The target was the Bacillales cell division protein DivIVA, with the sequence: MENKIFTLSEANELLPQLKADLTRLQNLTKQFEKQYMDYQKEKTDFEQAFVAEQGSMDPFFEQESQLEFMKMEADLLIENFARKGVQLKMINPGLIDFPAVLDGEDILICWKEGEERVSHYHGWNDGFAGRKEFPQ

The starting design was a 69-residue minibinder: MSREAYRAFREFFRFLKQIFLEARRRLREADDDDYDDYYEYVLELARSALELFRSFVAFLRARFRRERQ

Predicted complex (target, then binder):
Amino acid sequence: MENKIFTLSEANELLPQLKADLTRLQNLTKQFEKQYMDYQKEKTDFEQAFVAEQGSMDPFFEQESQLEFMKMEADLLIENFARKGVQLKMINPGLIDFPAVLDGEDILICWKEGEERVSHYHGWNDGFAGRKEFPQ
Amino acid sequence: MSREAYRAFREFFRFLKQIFLEARRRLREADDDDYDDYYEYVLELARSALELFRSFVAFLRARFRRERQ
């Protein structure tokens, strides 16, 4: 965990990498949710149809293993945000906060997916709704 | 599914997981100067491991279907 303080310029320099990782994480999360739903349905259907358990084999080992690999990749992506000192507040839509200081006060520089560049901030207690735009 | 196929799935999963966990450990220990390049490597390793596992499962299923004939 990094205690980095960002300037607006530093946040914008990092943004291209963060956008790329965010897209990867969004796609992976979508794939995970679909596979998890399919897995749950198949497991529920199996348990309702099966009267007696035979052997020690787990018939869902393949699906569970694939889900575990996907979770390990997602964890890498999430950990990278923290390593860079940024706060991933929401994955979809993306919402990223950068610790900063303005006029001696602790603030969060704030980027929301869809915005071309990092251009807003808010106080730690103000949340997204209270954000303000930096002067050009 | 045969016991041989199931055991092969488990052993291959454990093997890939061990490789990944070691790479992730080294990433967490990397200096800031080396971190970004190694991060991209470990991320691609994670994707490759999943694809290789899927291919191995497909191979074993094909092999054990022939064996039942």

The site was a largely helical face of the target, which the binder covered with two helices. At one end, binder aromatics lay against target F61 and F69. In the middle, binder side chains met target M72 and L76, and at the other end binder acids paired with target R83 and K84. All structures and binding outcomes here were computed, and none came from experiment. Each mutant carried two edits to the binder and was compared with the parent sequence, the best design up to that point.

## Mutant 1: positions 2 and 43

Within the binder, S2I+L43Y was predicted to decrease affinity. S2, in the opening loop, had only grazed target M57, and I2 found no steady partner. In helix 2, Y43 kept the leucine's contacts with target R24, L76 and L77 and added E73, so the contacts did not explain the decline.

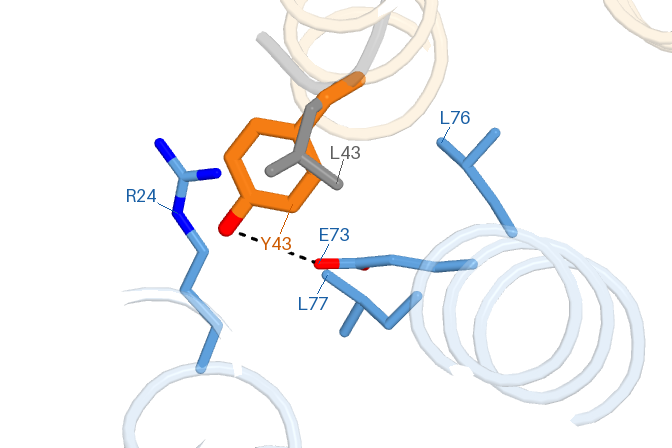
L43Y beside target R24, E73, L76 and L77, with the old side chain gray, the new one orange and target residues blue. Each close-up shows one of several predicted models, with close polar atoms joined by dashes; only those that persist from model to model count as bonds in the text.

## Mutant 2: positions 20 and 57

F20Y+V57S was predicted to bind more tightly and became the parent sequence. In helix 1, Y20 still lay against target M72 and added a hydrogen bond to its backbone. In helix 2, S57 kept the valine's contact with target E62 and also hydrogen-bonded to it. Either new hydroxyl may have helped by adding a polar bond without sacrificing packing. Binder R24 and E44 also gained salt bridges, to target E79 and R24 respectively.

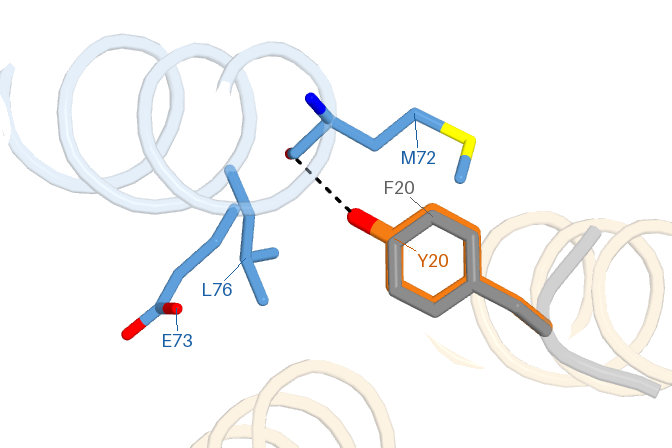
F20Y with target M72, E73 and L76.

## Mutant 3: positions 39 and 53

Computed against the parent sequence, Y39Q+F53D was strongly negative for binding. Y39 had hydrogen-bonded to target D21 and rested on L76 and N80, while F53 had covered target E62, S65, Q66 and F69. The mutant could not be placed reliably, plausibly because helix 2 lost two rings and gained an acid near target E62.

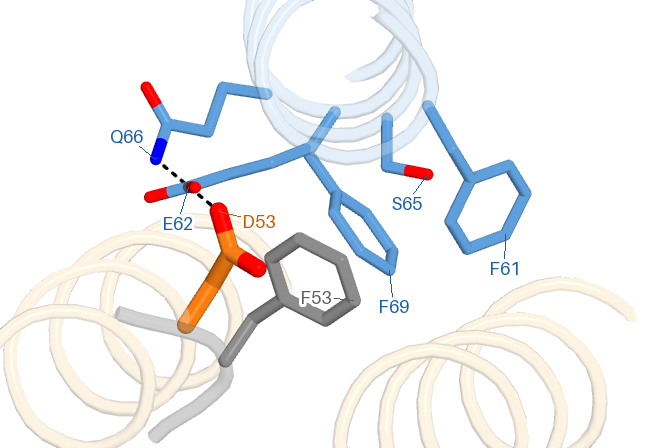
F53D with target F61, E62, S65, Q66 and F69.

## Mutant 4: positions 24 and 39

The R24K+Y39F variant was a weaker predicted binder. K24 preserved the salt bridge to target E79 but lost the arginine's contact with L76. F39 stayed on target L76 and N80 but, lacking the hydroxyl, no longer reached D21. Either loss could have mattered.

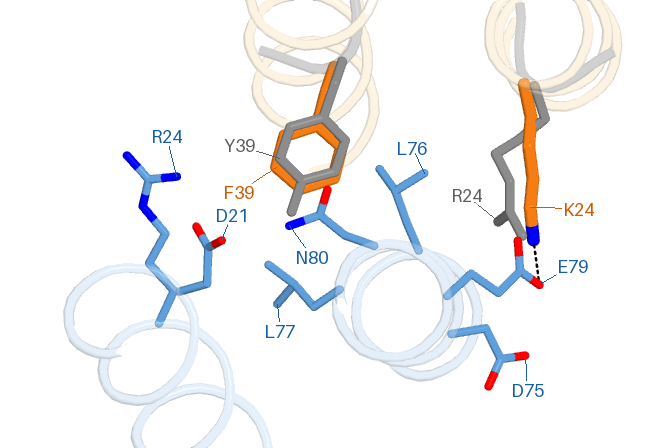
Y39F and R24K with target D21, R24, L76, E79 and N80.

## Mutant 5: positions 6 and 39

The Y6L+Y39V change sharply decreased predicted affinity. Y6, early in helix 1, had touched target M57, D58 and F61 and hydrogen-bonded to the D58 backbone, whereas L6 reached only F61. V39 retained only target L76. The smaller side chains apparently could not span the same surface.

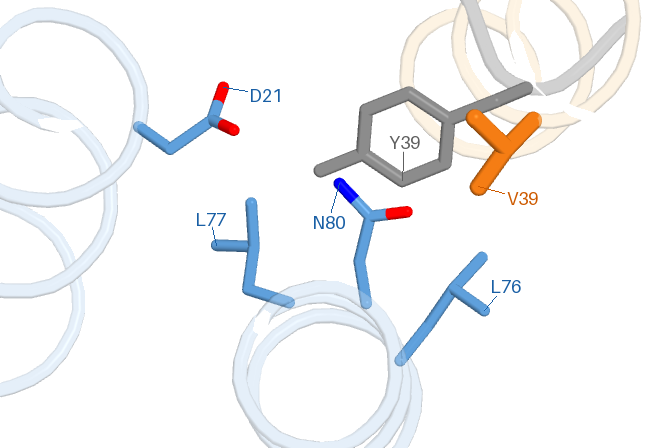
Y39V with target D21, L76, L77 and N80.

## Mutant 6: positions 13 and 49

F13T+A49L was about level with the parent sequence in predicted binding and was not kept. T13 held target F61 and F69 but gave up S65 and E68, while L49 touched F69 as the alanine had. Binder Y39 traded its hydrogen bond to target D21 for one to the L76 backbone. Gains and losses may have balanced.

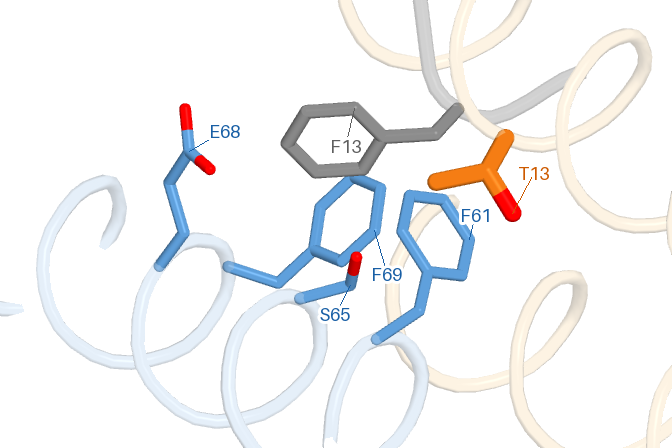
F13T with target F61, S65, E68 and F69.

## Mutant 7: positions 10 and 32

For R10H+D32L, the computed effect on binding was strongly negative. H10 lay on target F61 as the arginine had. In helix 2, L32 exchanged a salt bridge to target R83 for contact with target M1. The lost charge pair was the likelier cause, though it was not tested alone.

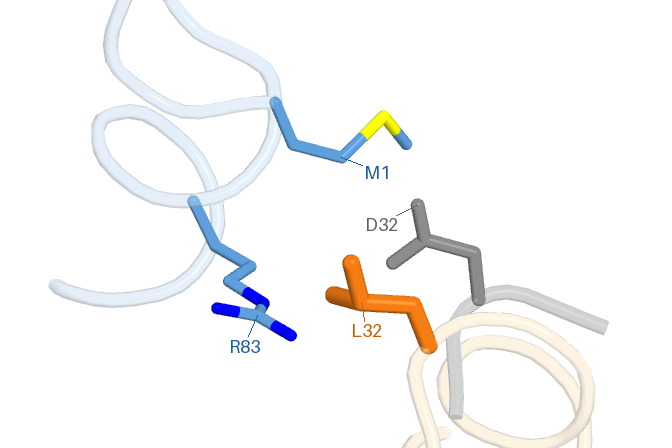
D32L with target M1 and R83.

## Mutant 8: positions 6 and 17

The Y6I+K17Y variant was a much weaker predicted binder, with no dependable pose. It removed the tyrosine lying along target M57, D58 and F61, together with the lysine paired with target E68. Tyrosine at position 17 could not supply that positive charge, which may have contributed.

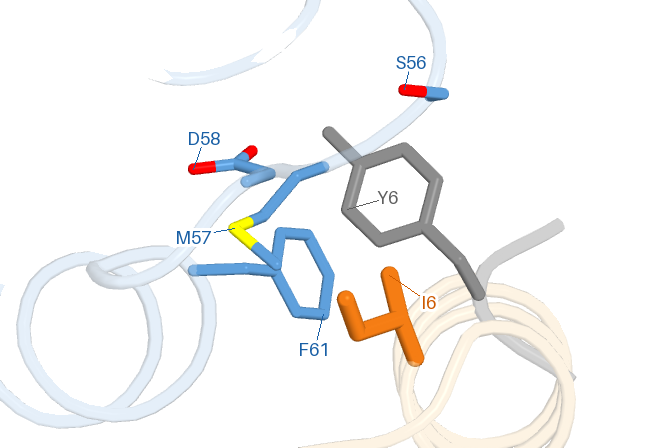
Y6I with target S56, M57, D58 and F61.

## Mutant 9: positions 50 and 54

Within helix 2, L50V+R54D greatly decreased modelled affinity. V50 kept target F69 but lost Q66. R54 had hydrogen-bonded to target Q35 and Q66 and lain against the latter, while D54 kept only the bond to Q66. Shorter reach, or another acid facing an acidic surface, may have been responsible.

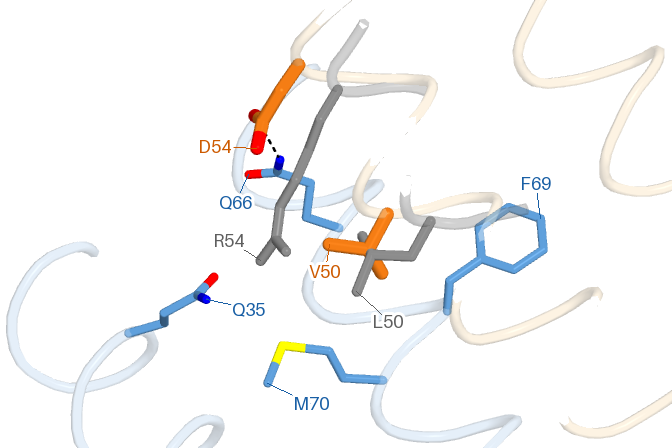
L50V and R54D with target Q35, Q66, F69 and M70.

## Mutant 10: positions 50 and 57

L50A+S57F was predicted to bind more loosely. Like valine, A50 touched target F69 but not Q66, suggesting that leucine's length was useful. F57 still met target E62 but could not form the serine's hydrogen bond.

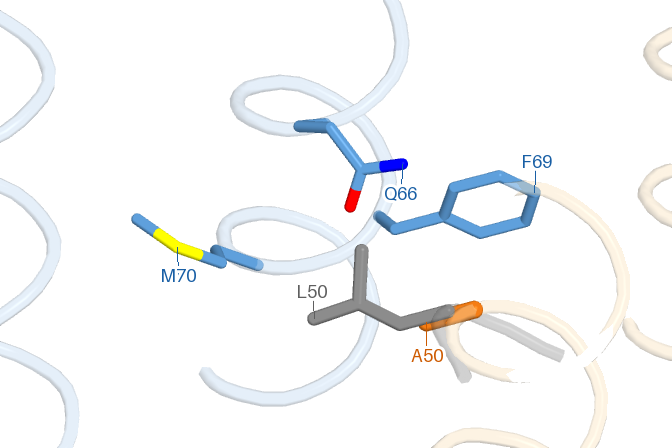
L50A with target Q66, F69 and M70.

## Mutant 11: positions 3 and 16

Computed against the parent sequence, R3E+L16Q was highly unfavorable for binding. Position 3 only skimmed target M57 before and after the charge reversal. L16 had sat against target F69, which Q16 hardly reached. A polar amide probably suited that aromatic surface poorly, although the added acid may also have hurt.

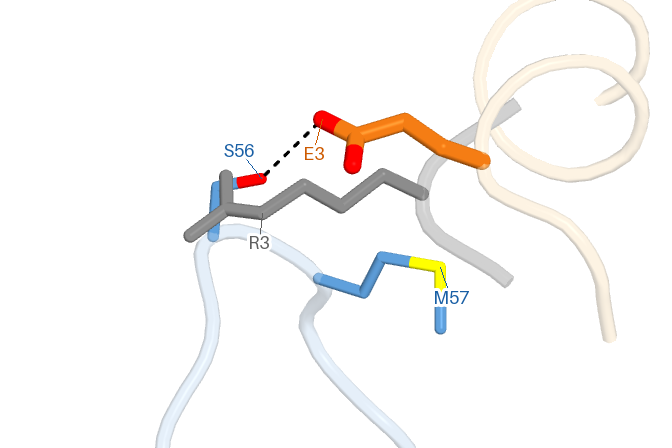
R3E near target S56 and M57, with the old binder laid onto the new pose.

## Mutant 12: positions 13 and 24

The F13M+R24F variant was a far weaker predicted binder. F24 lay against target D75, L76 and E79 but could not form the salt bridge to E79. M13 kept only target F61 and F69. Because T13 had kept the same two in a mutant with little net change, the loss of binder R24 was the more likely cause.

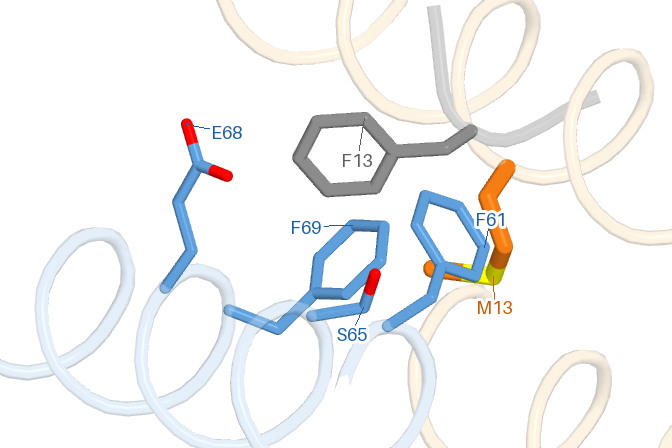
F13M with target F61, S65, E68 and F69.

## Mutant 13: positions 35 and 42

The Y35M+V42Y change markedly decreased predicted affinity. Y35 had hydrogen-bonded to target N80 and rested on R83 and K84, and V42 had touched target L76. Neither replacement held a steady contact, and the binder shifted, with its D32 and D36 losing their original salt bridges. The missing ring or crowding by Y42 could have displaced it.

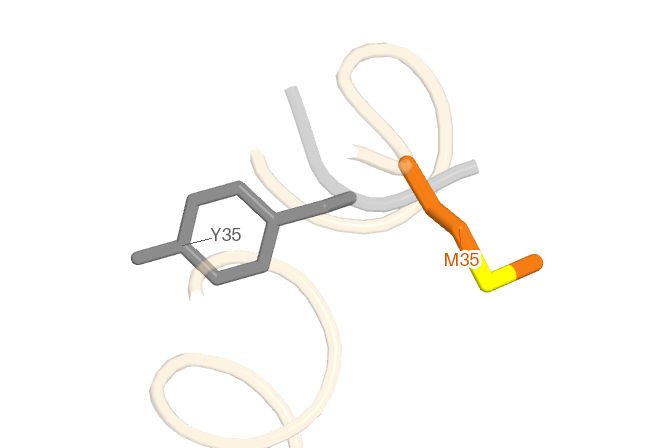
Y35M, with the old binder laid onto the new pose and no target residue close enough to draw.

## Mutant 14: positions 27 and 39

L27I+Y39N was predicted to bind far more loosely and gave no trustworthy pose. L27, in helix 1, had only brushed target L76 and R83, so suspicion fell on the loss of Y39. Asparagine was probably too short and polar to span target D21, L76 and N80.

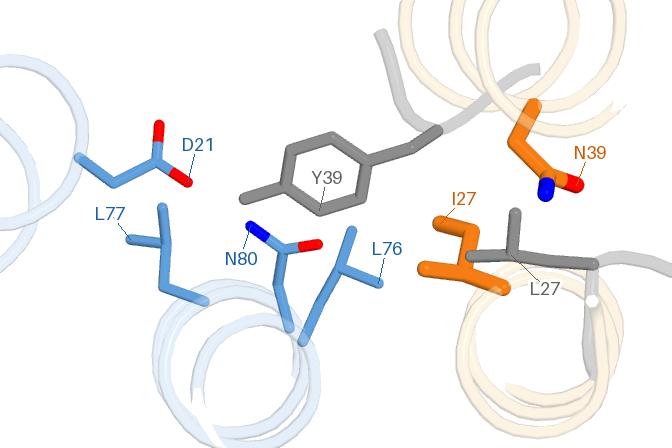
Y39N and L27I with target D21, L76, L77 and N80, the variant laid onto the earlier design's pose.

## Mutant 15: positions 36 and 49

For D36S+A49K, the computed outcome was strongly negative for binding, and the pose was uncertain. Serine removed the acid paired with target K84, and lysine put a charge where alanine had met target F69. Mutant 6 had lost that salt bridge and carried L49 with little net effect, so the lysine's charge was perhaps the greater burden.

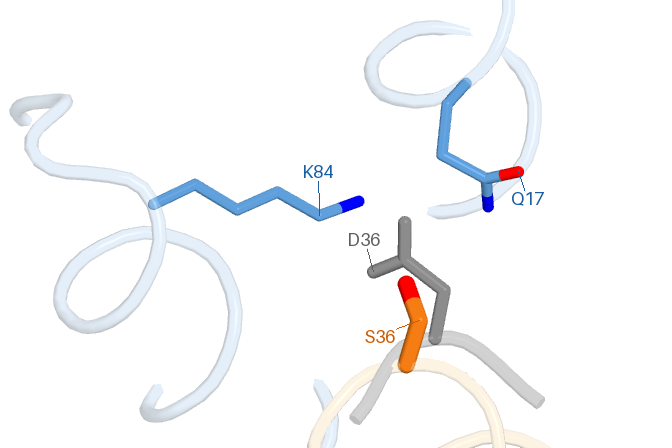
D36S with target Q17 and K84.

## Mutant 16: positions 32 and 35

The D32N+Y35T variant was a much weaker predicted binder. Uncharged N32 lost the salt bridge to target R83 and found no steady contact. T35 hydrogen-bonded to target R83 but surrendered the tyrosine's packing and its bond to N80. Binder D36 gained a salt bridge to target R83, evidently without compensating.

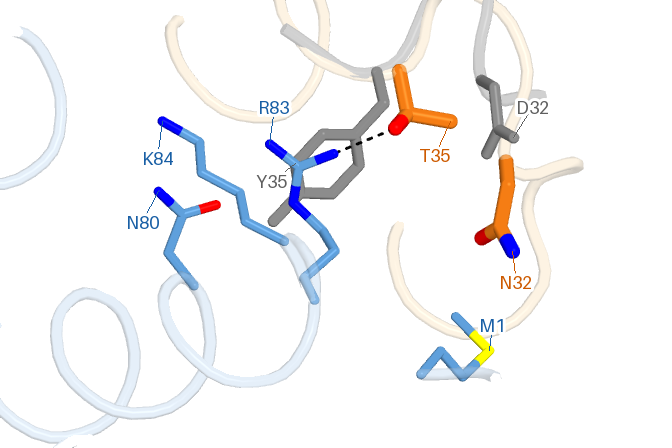
Y35T and D32N with target M1, N80, R83 and K84.

## Mutant 17: positions 9 and 46

Within the binder, F9Q+A46V increased predicted affinity, and both edits were kept. In helix 1, F9 had lain against target F61 and E62, whereas Q9 stayed on F61 and hydrogen-bonded to E62. V46 met target E73 as the alanine had. An amide may have suited the acid better, or valine may have filled more space. The gain came although binder Y6 lost target D58 and F61.

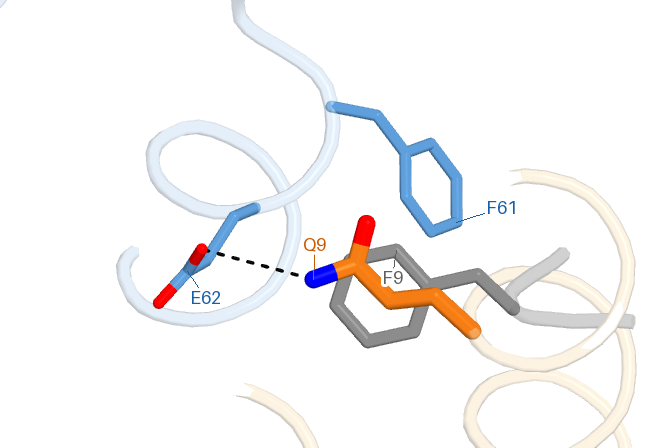
F9Q with target F61 and E62.

## The final design and its site

The best design carried F9Q+F20Y+A46V+V57S. It was predicted to bind far better than the start, with a confidently modelled interface, and had the sequence: MSREAYRAQREFFRFLKQIYLEARRRLREADDDDYDDYYEYVLELVRSALELFRSFSAFLRARFRRERQ

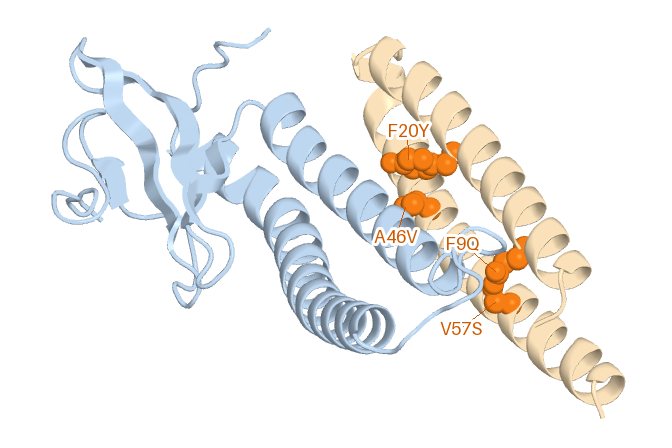
The final complex, with the target pale blue, the binder pale orange and the side chains that differ from the start as orange spheres.

Since edits came in pairs, preferences at single positions remained inferences. The predictions favored nonpolar cover for target F69 from binder L16, L50 and F53, with some latitude at positions 13 and 49. They favored tyrosines at binder positions 35 and 39, combining packing with hydrogen bonds around target N80 and D21, and complementary charges, notably binder D32 against target R83 and binder R24 against target E79. Both improvements introduced hydrogen-bond donors that retained packing: Y20 at target M72, and Q9 and S57 near target E62. The predictions disfavored replacing binder Y6, Y35 or Y39, shortening L50, neutralizing D32 or R24, and placing polar or charged side chains at binder positions 16, 49 or 53, against target F69.